Side-chain replacements in a minibinder against a Klebsiella RelE family toxin-antitoxin protein

The target was a protein of a RelE family toxin-antitoxin system from Klebsiella.

Target sequence: MTDITELAQRLKLEVHRAVSDFNPQMNIKTRDLKELVEALASEKRICATWRKTAESTGEKLEKAQETIAFQQGEIKALLSSLESRTVKLPDEVDVLLNHLEDVLPFEVFQLIDAHKWNAVSRLSAAGIKVEQLS

Starting binder sequence: SREELARQLLENGGEEMSSLQSEFDRRMKRVMEEAGPEAEEEVEEAKRYFELAMAAIKYISVAAARAALQ

Predicted starting complex, target first:
Amino acid sequence: MTDITELAQRLKLEVHRAVSDFNPQMNIKTRDLKELVEALASEKRICATWRKTAESTGEKLEKAQETIAFQQGEIKALLSSLESRTVKLPDEVDVLLNHLEDVLPFEVFQLIDAHKWNAVSRLSAAGIKVEQLS
Amino acid sequence: SREELARQLLENGGEEMSSLQSEFDRRMKRVMEEAGPEAEEEVEEAKRYFELAMAAIKYISVAAARAALQ
Repeated sequence: MTDITELAQRLKLEVHRAVSDFNPQMNIKTRDLKELVEALASEKRICATWRKTAESTGEKLEKAQETIAFQQGEIKALLSSLESRTVKLPDEVDVLLNHLEDVLPFEVFQLIDAHKWNAVSRLSAAGIKVEQLS
Repeated sequence: SREELARQLLENGGEEMSSLQSEFDRRMKRVMEEAGPEAEEEVEEAKRYFELAMAAIKYISVAAARAALQ
């Protein structure tokens, strides 16, 4: 198929010239008009397809979000039913960290705090909930 | 197993302490080489902070291992 963009640009210039000359009518080749009409119909069809695709994608996203919300609810319920193992680190751990935060350089304190959270994470990964301060 | 978890917690703590000791020693050696005897008080203060951090890491590792065995 001929490049409709080149045809449209050529016709645009011809229209501009006619308007500039106050010419209310133009002659156009039947072939050019046919190609333009057919291209318009094709473009409208392509836009409709894209609109349908966008709507379908939005519906799929909405359904996926609903599925995720349901799964998150199921996970929460399962975790509650498995929460039979709860341990408590000695209160002295958090007391120590609070004191060291005031005394140690921040970088050093961060290492100790990261070590605590790493240990808590390992316990949690094994199904042991650590009951204590945030 | 709980015993394996406790062992891993103690081993991880020991590995971290060893790594930190090596890094601290290298840093203090560099400070003394660059600033000489003038840095001695600063190095001693840093040692006190470092000893507190190592004691805290050891304490936490042991506490976590004991919690794993409950």

All structures and binding outcomes below were predicted from models, not measured.

The first candidate, Ala56→Arg + Ile57→Val, was predicted to bind worse than the starting design and was dropped. In the starting binder, these second-helix residues lay against target Ile112 and His115, respectively. The candidate could not be placed reliably. A long, charged arginine may have fitted poorly beside Ile112, although the shortening at position 57 could also have contributed.

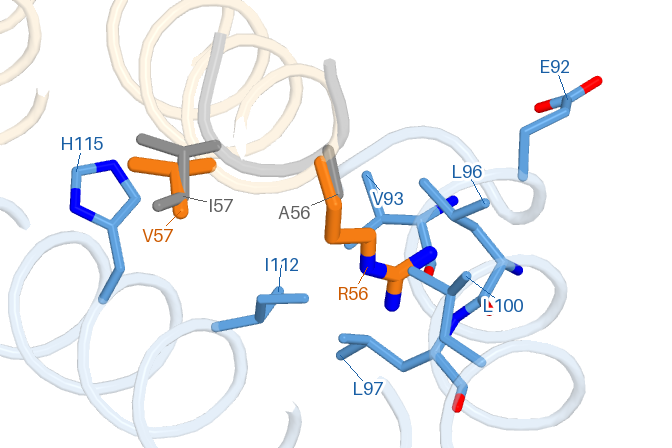
Ala56→Arg + Ile57→Val overlaid on the earlier pose near target Ile112 and His115, with old side chains gray, new ones orange and target residues blue. Dashes in these pictures mark polar contacts in a single prediction; the text counts only contacts that most of the models share.

The Gln8→Glu + Tyr59→Phe candidate engaged the target more strongly in the model and became the parent. Binder position 8 made no stable contact with either side chain. Phe59 kept the tyrosine's contacts with target Glu92 and Val93 and added Ile68 and Leu96. Removing the hydroxyl plausibly suited these largely nonpolar surroundings, though the replacement was not tested alone.

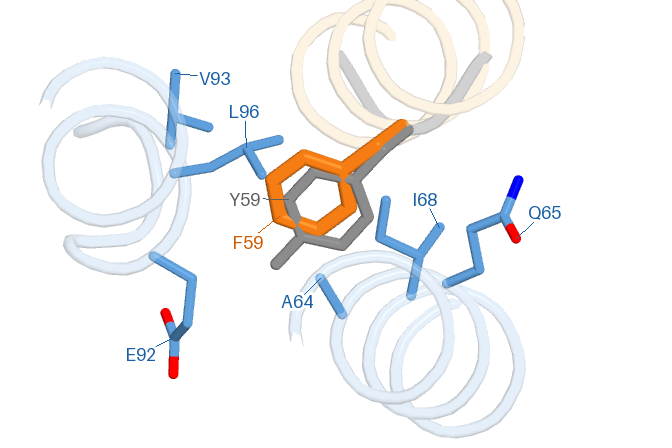
Tyr59→Phe near target Ile68, Glu92, Val93 and Leu96, with the old binder overlaid on the new pose.

The binder was next altered by Leu9→Asp + Lys58→His, which greatly loosened its predicted grip. Leu9, on the first helix, had nestled against target Ala119, Arg122 and Leu123, whereas Lys58 had no lasting contact. No reliable pose emerged. The likelier cause was the short, charged aspartate, a poor substitute for leucine on a hydrophobic patch.

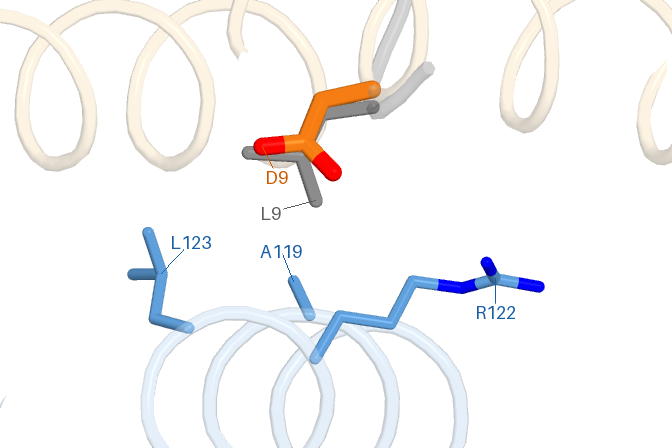
Leu9→Asp overlaid on the earlier pose beside target Ala119, Arg122 and Leu123.

Glu23→Asp + Ala64→Met greatly improved predicted binding, and both replacements were carried forward. Binder position 23 had no persistent contact before or after. Ala64 had only grazed target Leu89, Ala119 and Leu123, while Met64 packed against Leu89, Lys116 and Ala119, suggesting that its flexible, nonpolar chain filled unused space. Elsewhere, binder Arg2 reached target Ile128, binder Ile57 reached target Ile112, and binder Gln70 hydrogen-bonded to the backbone of target Lys88.

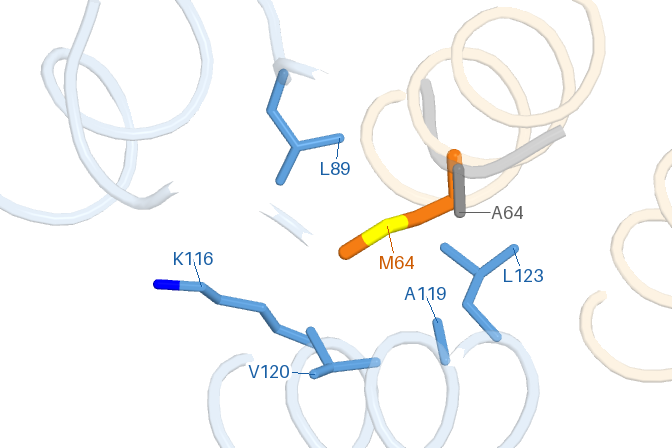
Ala64→Met among target Leu89, Lys116, Ala119, Val120 and Leu123.

The Tyr49→Lys + Ala68→Arg candidate was discarded, with far worse predicted binding. In the parent, binder Tyr49 rested on target Leu104 and Pro105, and binder Ala68 just brushed target Leu123. The candidate's placement was uncertain. Both replacements introduced long, positive side chains beside nonpolar residues, so either could have been responsible.

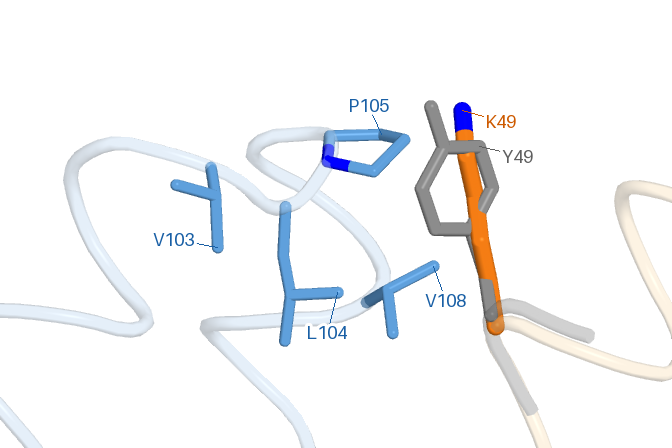
Tyr49→Lys overlaid on the earlier pose near target Val103, Leu104, Pro105 and Val108.

With Asn12→His + Glu16→Asp, the binder was predicted to engage the target much less strongly than the parent did. Binder His12 reproduced the asparagine's hydrogen bond and packing with target Arg122. Binder Asp16 kept the hydrogen bond to target His115 but no longer packed against it. These small differences did not explain so large a decline.

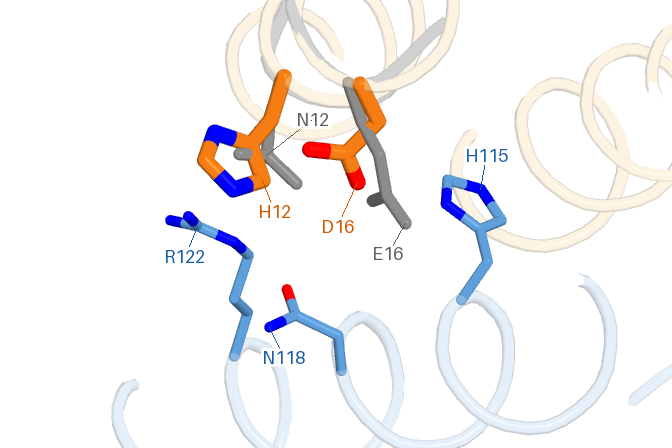
Asn12→His + Glu16→Asp beside target His115, Asn118 and Arg122.

Leu9→Glu + Ala53→Leu sharply loosened the modeled grip. Binder Glu9 formed a salt bridge with target Arg122 and still touched Ala119, but lost Leu123. Binder Leu53 extended the alanine's contact with target Ile112 to Val108 and Leu111. Meanwhile, binder Leu5 and Leu52 separated from target Leu123 and Leu100, respectively, and binder Asn12 lost its hydrogen bond to Arg122. As with aspartate, an acid at position 9 seemed a poor exchange for hydrophobic packing, although the bulkier Leu53 may also have shifted the helices.

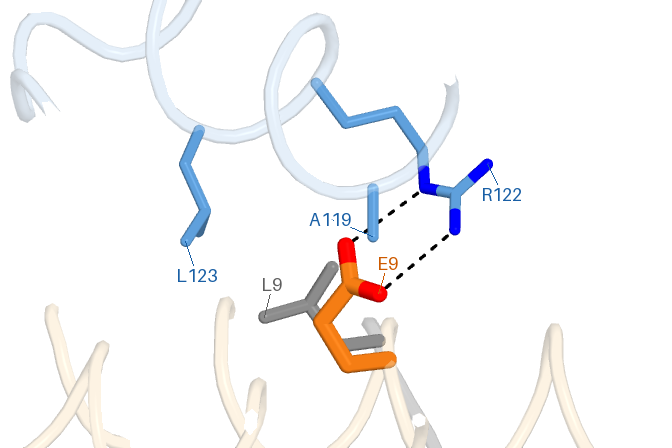
Leu9→Glu beside target Ala119, Arg122 and Leu123.

The single replacement Gln70→Thr greatly worsened predicted binding. At the binder's C-terminus, Gln70 had lain against target Val87 and hydrogen-bonded to the Lys88 backbone. Thr70 did neither, probably because it lacked the reach. Binder Ala67 also lost target Val87, and binder Arg2 lost target Ile128. New contacts elsewhere, including binder Met64 with target Val120, did not compensate.

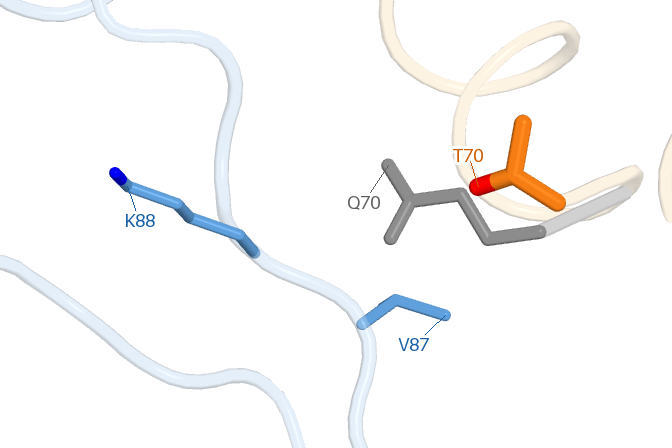
Gln70→Thr near target Val87 and Lys88.

The Ile57→Phe + Ala63→Ile candidate was predicted to bind far worse and was not kept. Binder Phe57 retained the packing and backbone hydrogen bond with target His115 but lost Ile112. Binder Ile63 packed against target Pro90 and Val93, which the alanine had only skimmed. Binder Arg2 lost its contacts with target Ser84 and Ile128 and lay near the like-charged Arg85, while binder Glu16 stopped packing against His115. The rigid ring at position 57 may have disturbed the overall fit.

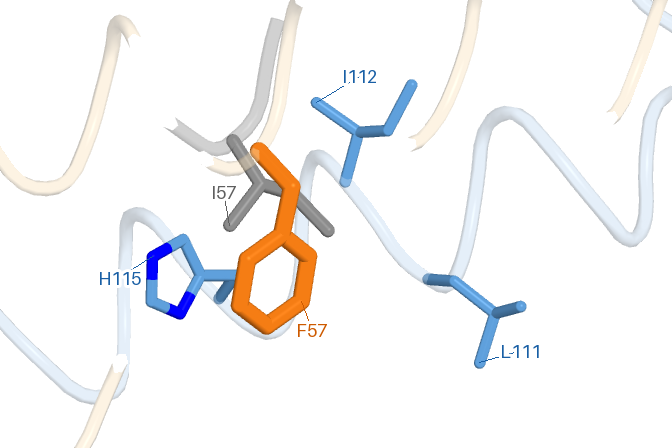
Ile57→Phe beside target Leu111, Ile112 and His115.

The Tyr49→His candidate engaged the target more strongly in the model and became the new parent. Binder His49 preserved the contacts with target Leu104 and Pro105 and added Val108, although binder Leu52 lost target Leu100. The smaller ring apparently fitted this site better while retaining a flat packing face, which lysine had lacked.

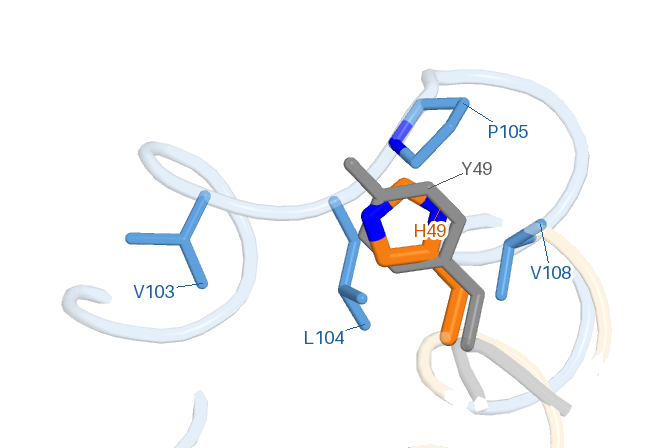
Tyr49→His near target Val103, Leu104, Pro105 and Val108.

Glu16→Lys + Ala63→Ile left the predicted grip about as it was, and the parent was retained. Binder Lys16 only grazed target His115, giving up the glutamate's hydrogen bond, while binder Ile63 added target Val93 to the existing Pro90 contact. Binder Asn12 gained a hydrogen bond to target Asn118, and binder Arg2, Ile57 and Phe59 each lost some contact. Tolerance of Ile63 here pointed to Phe57 as the likelier liability in the earlier pairing.

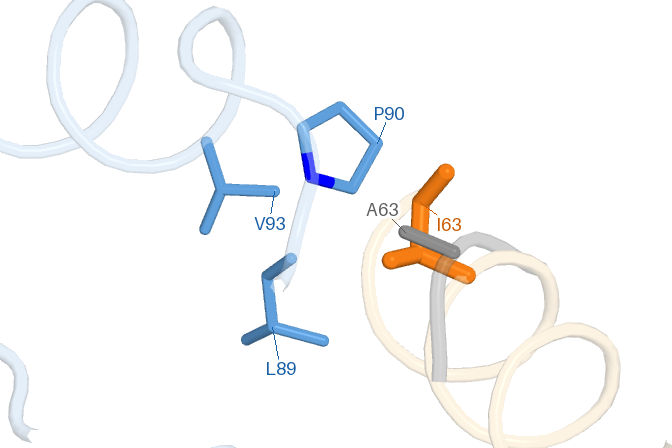
Ala63→Ile beside target Leu89, Pro90 and Val93.

Ala35→His had essentially no effect on predicted binding and was not adopted. Neither side chain at this first-helix position made lasting contact with the target, consistent with a site outside the interface.

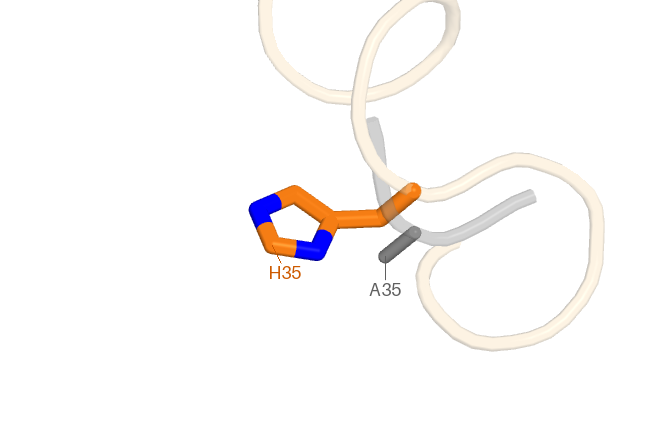
Ala35→His, with no target residue close enough to be drawn.

The Arg2→Ala + Ile60→Glu candidate was rejected, its predicted binding being far worse. Binder Arg2 had hydrogen-bonded to the backbone of target Ser84 and leaned on Ile128, and binder Ile60 had packed against target His115 and Lys116. The model found no dependable pose. Alanine could not span the distance that arginine had, and glutamate put a charge into a central packing position, so both may have contributed.

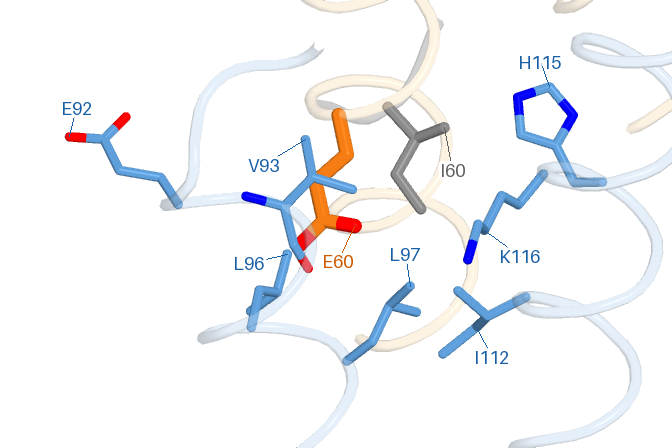
Ile60→Glu overlaid on the earlier pose near target Val93, Ile112, His115 and Lys116.

With Glu16→Lys + Ser18→Arg, the binder was predicted to engage the target about as strongly as the parent, which stayed in place. Binder position 18 made no stable contact in either form, and Lys16 only brushed target Leu111 and His115. Binder Asn12 again bonded to target Asn118, while binder Ile57 lost its Ile112 contact and its backbone hydrogen bond to His115. The hydrogen bond from Glu16 to His115 thus appeared dispensable.

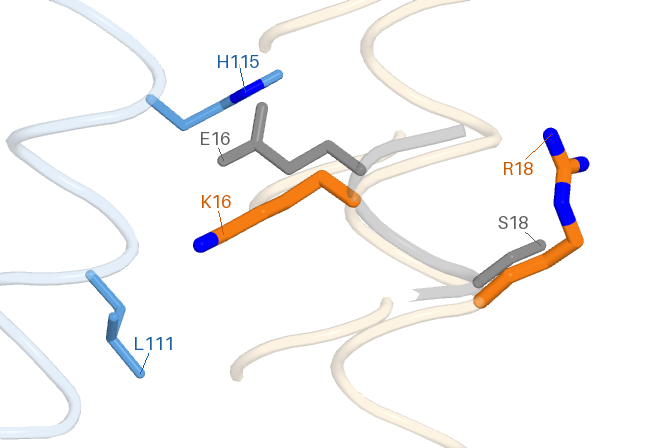
Glu16→Lys + Ser18→Arg, with target Leu111 and His115.

His49→Tyr + Ala56→Glu loosened the predicted grip severely. Binder His49 had covered target Leu104, Pro105 and Val108, and binder Ala56 had sat against target Ile112. The candidate had no well-defined pose. Because earlier parents had accommodated Tyr49, Glu56 was the stronger suspect; like arginine, it brought bulk and charge to a close, nonpolar contact.

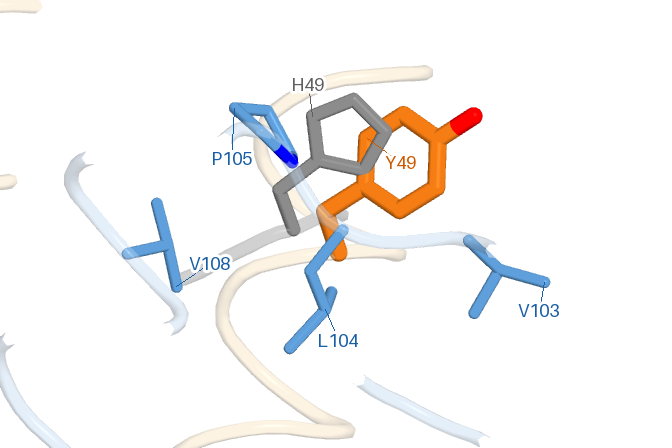
His49→Tyr overlaid on the earlier pose near target Val103, Leu104, Pro105 and Val108.

Arg27→Asn + Ala67→Tyr greatly worsened predicted binding. Binder Asn27 lost the arginine's salt bridge with target Glu107. Binder Tyr67 exchanged the alanine's contact with target Val87 for Leu89, Leu123, Ile128 and Val130, and hydrogen-bonded to the Lys129 backbone. However, binder Ile57 lost its Ile112 contact and backbone hydrogen bond, and binder Gln70 lost its bond to target Lys88. The large ring may have displaced the second helix, but its effect could not be separated from that of the missing salt bridge.

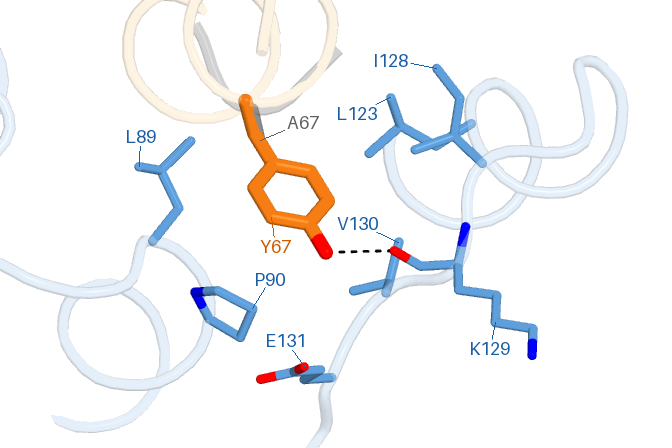
Ala67→Tyr near target Leu89, Leu123, Ile128, Lys129 and Val130, with the old binder overlaid on the new pose.

The Arg2→Leu candidate was predicted to bind worse and was dropped. Binder Leu2 rested on target Arg85 but lost the Ser84 backbone hydrogen bond and the Ile128 contact. Binder Gln70 also released target Val87 and Lys88, and binder Ile57 lost target Ile112. Arginine's length and hydrogen-bonding tip, absent from both leucine and alanine, probably helped secure this end of the interface.

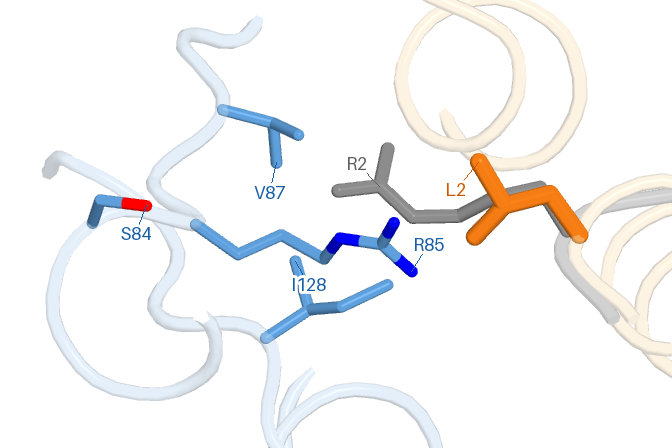
Arg2→Leu near target Ser84, Arg85, Val87 and Ile128.

The best design carried Gln8→Glu + Glu23→Asp + Tyr49→His + Tyr59→Phe + Ala64→Met. It had a confidently modeled interface and was predicted to bind far better than the starting design.

Final binder sequence: SREELARELLENGGEEMSSLQSDFDRRMKRVMEEAGPEAEEEVEEAKRHFELAMAAIKFISVAMARAALQ

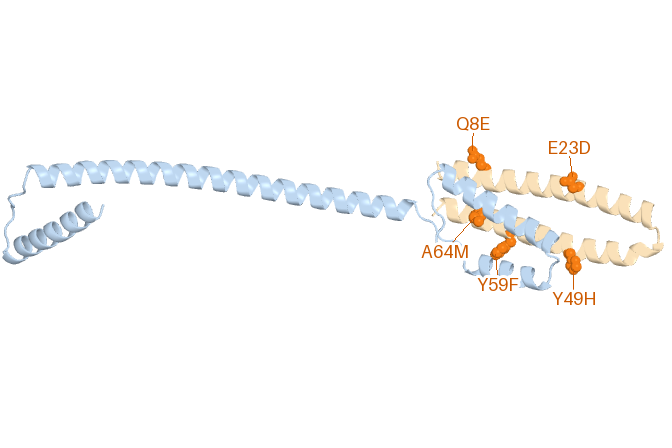
The final complex, with the target pale blue, the binder pale orange and side chains that differ from the start shown as orange spheres.

Overall, the predictions favored a largely nonpolar binding face with polar anchors at its edges. On the binder's first helix, Leu5 and Leu9 covered the target patch around Ala119, Leu123 and Ala126. On the second, the preferred side chains were a compact ring at 49 against target Leu104, Pro105 and Val108, alanines at 53 and 56 against Ile112, isoleucines at 57 and 60 against His115, phenylalanine at 59 against Val93 and Leu96, and methionine at 64 against Leu89 and Ala119. Single replacements supported His49 and the long, hydrogen-bonding Arg2 and Gln70, which reached the target backbone at Ser84 and Lys88. The other preferences were inferred from paired replacements or retained contacts, as was the value of binder Asn12 and Arg27 opposite target Arg122 and Glu107.

The predictions disfavored candidates with acids at binder positions 9, 56 or 60, long basic residues at 49, 56 or 68, or added bulk at 53, 57 or 67, even where new local contacts formed. Lys16, Arg18, His35 and Ile63 could be tolerated in the binder but brought no predicted gain.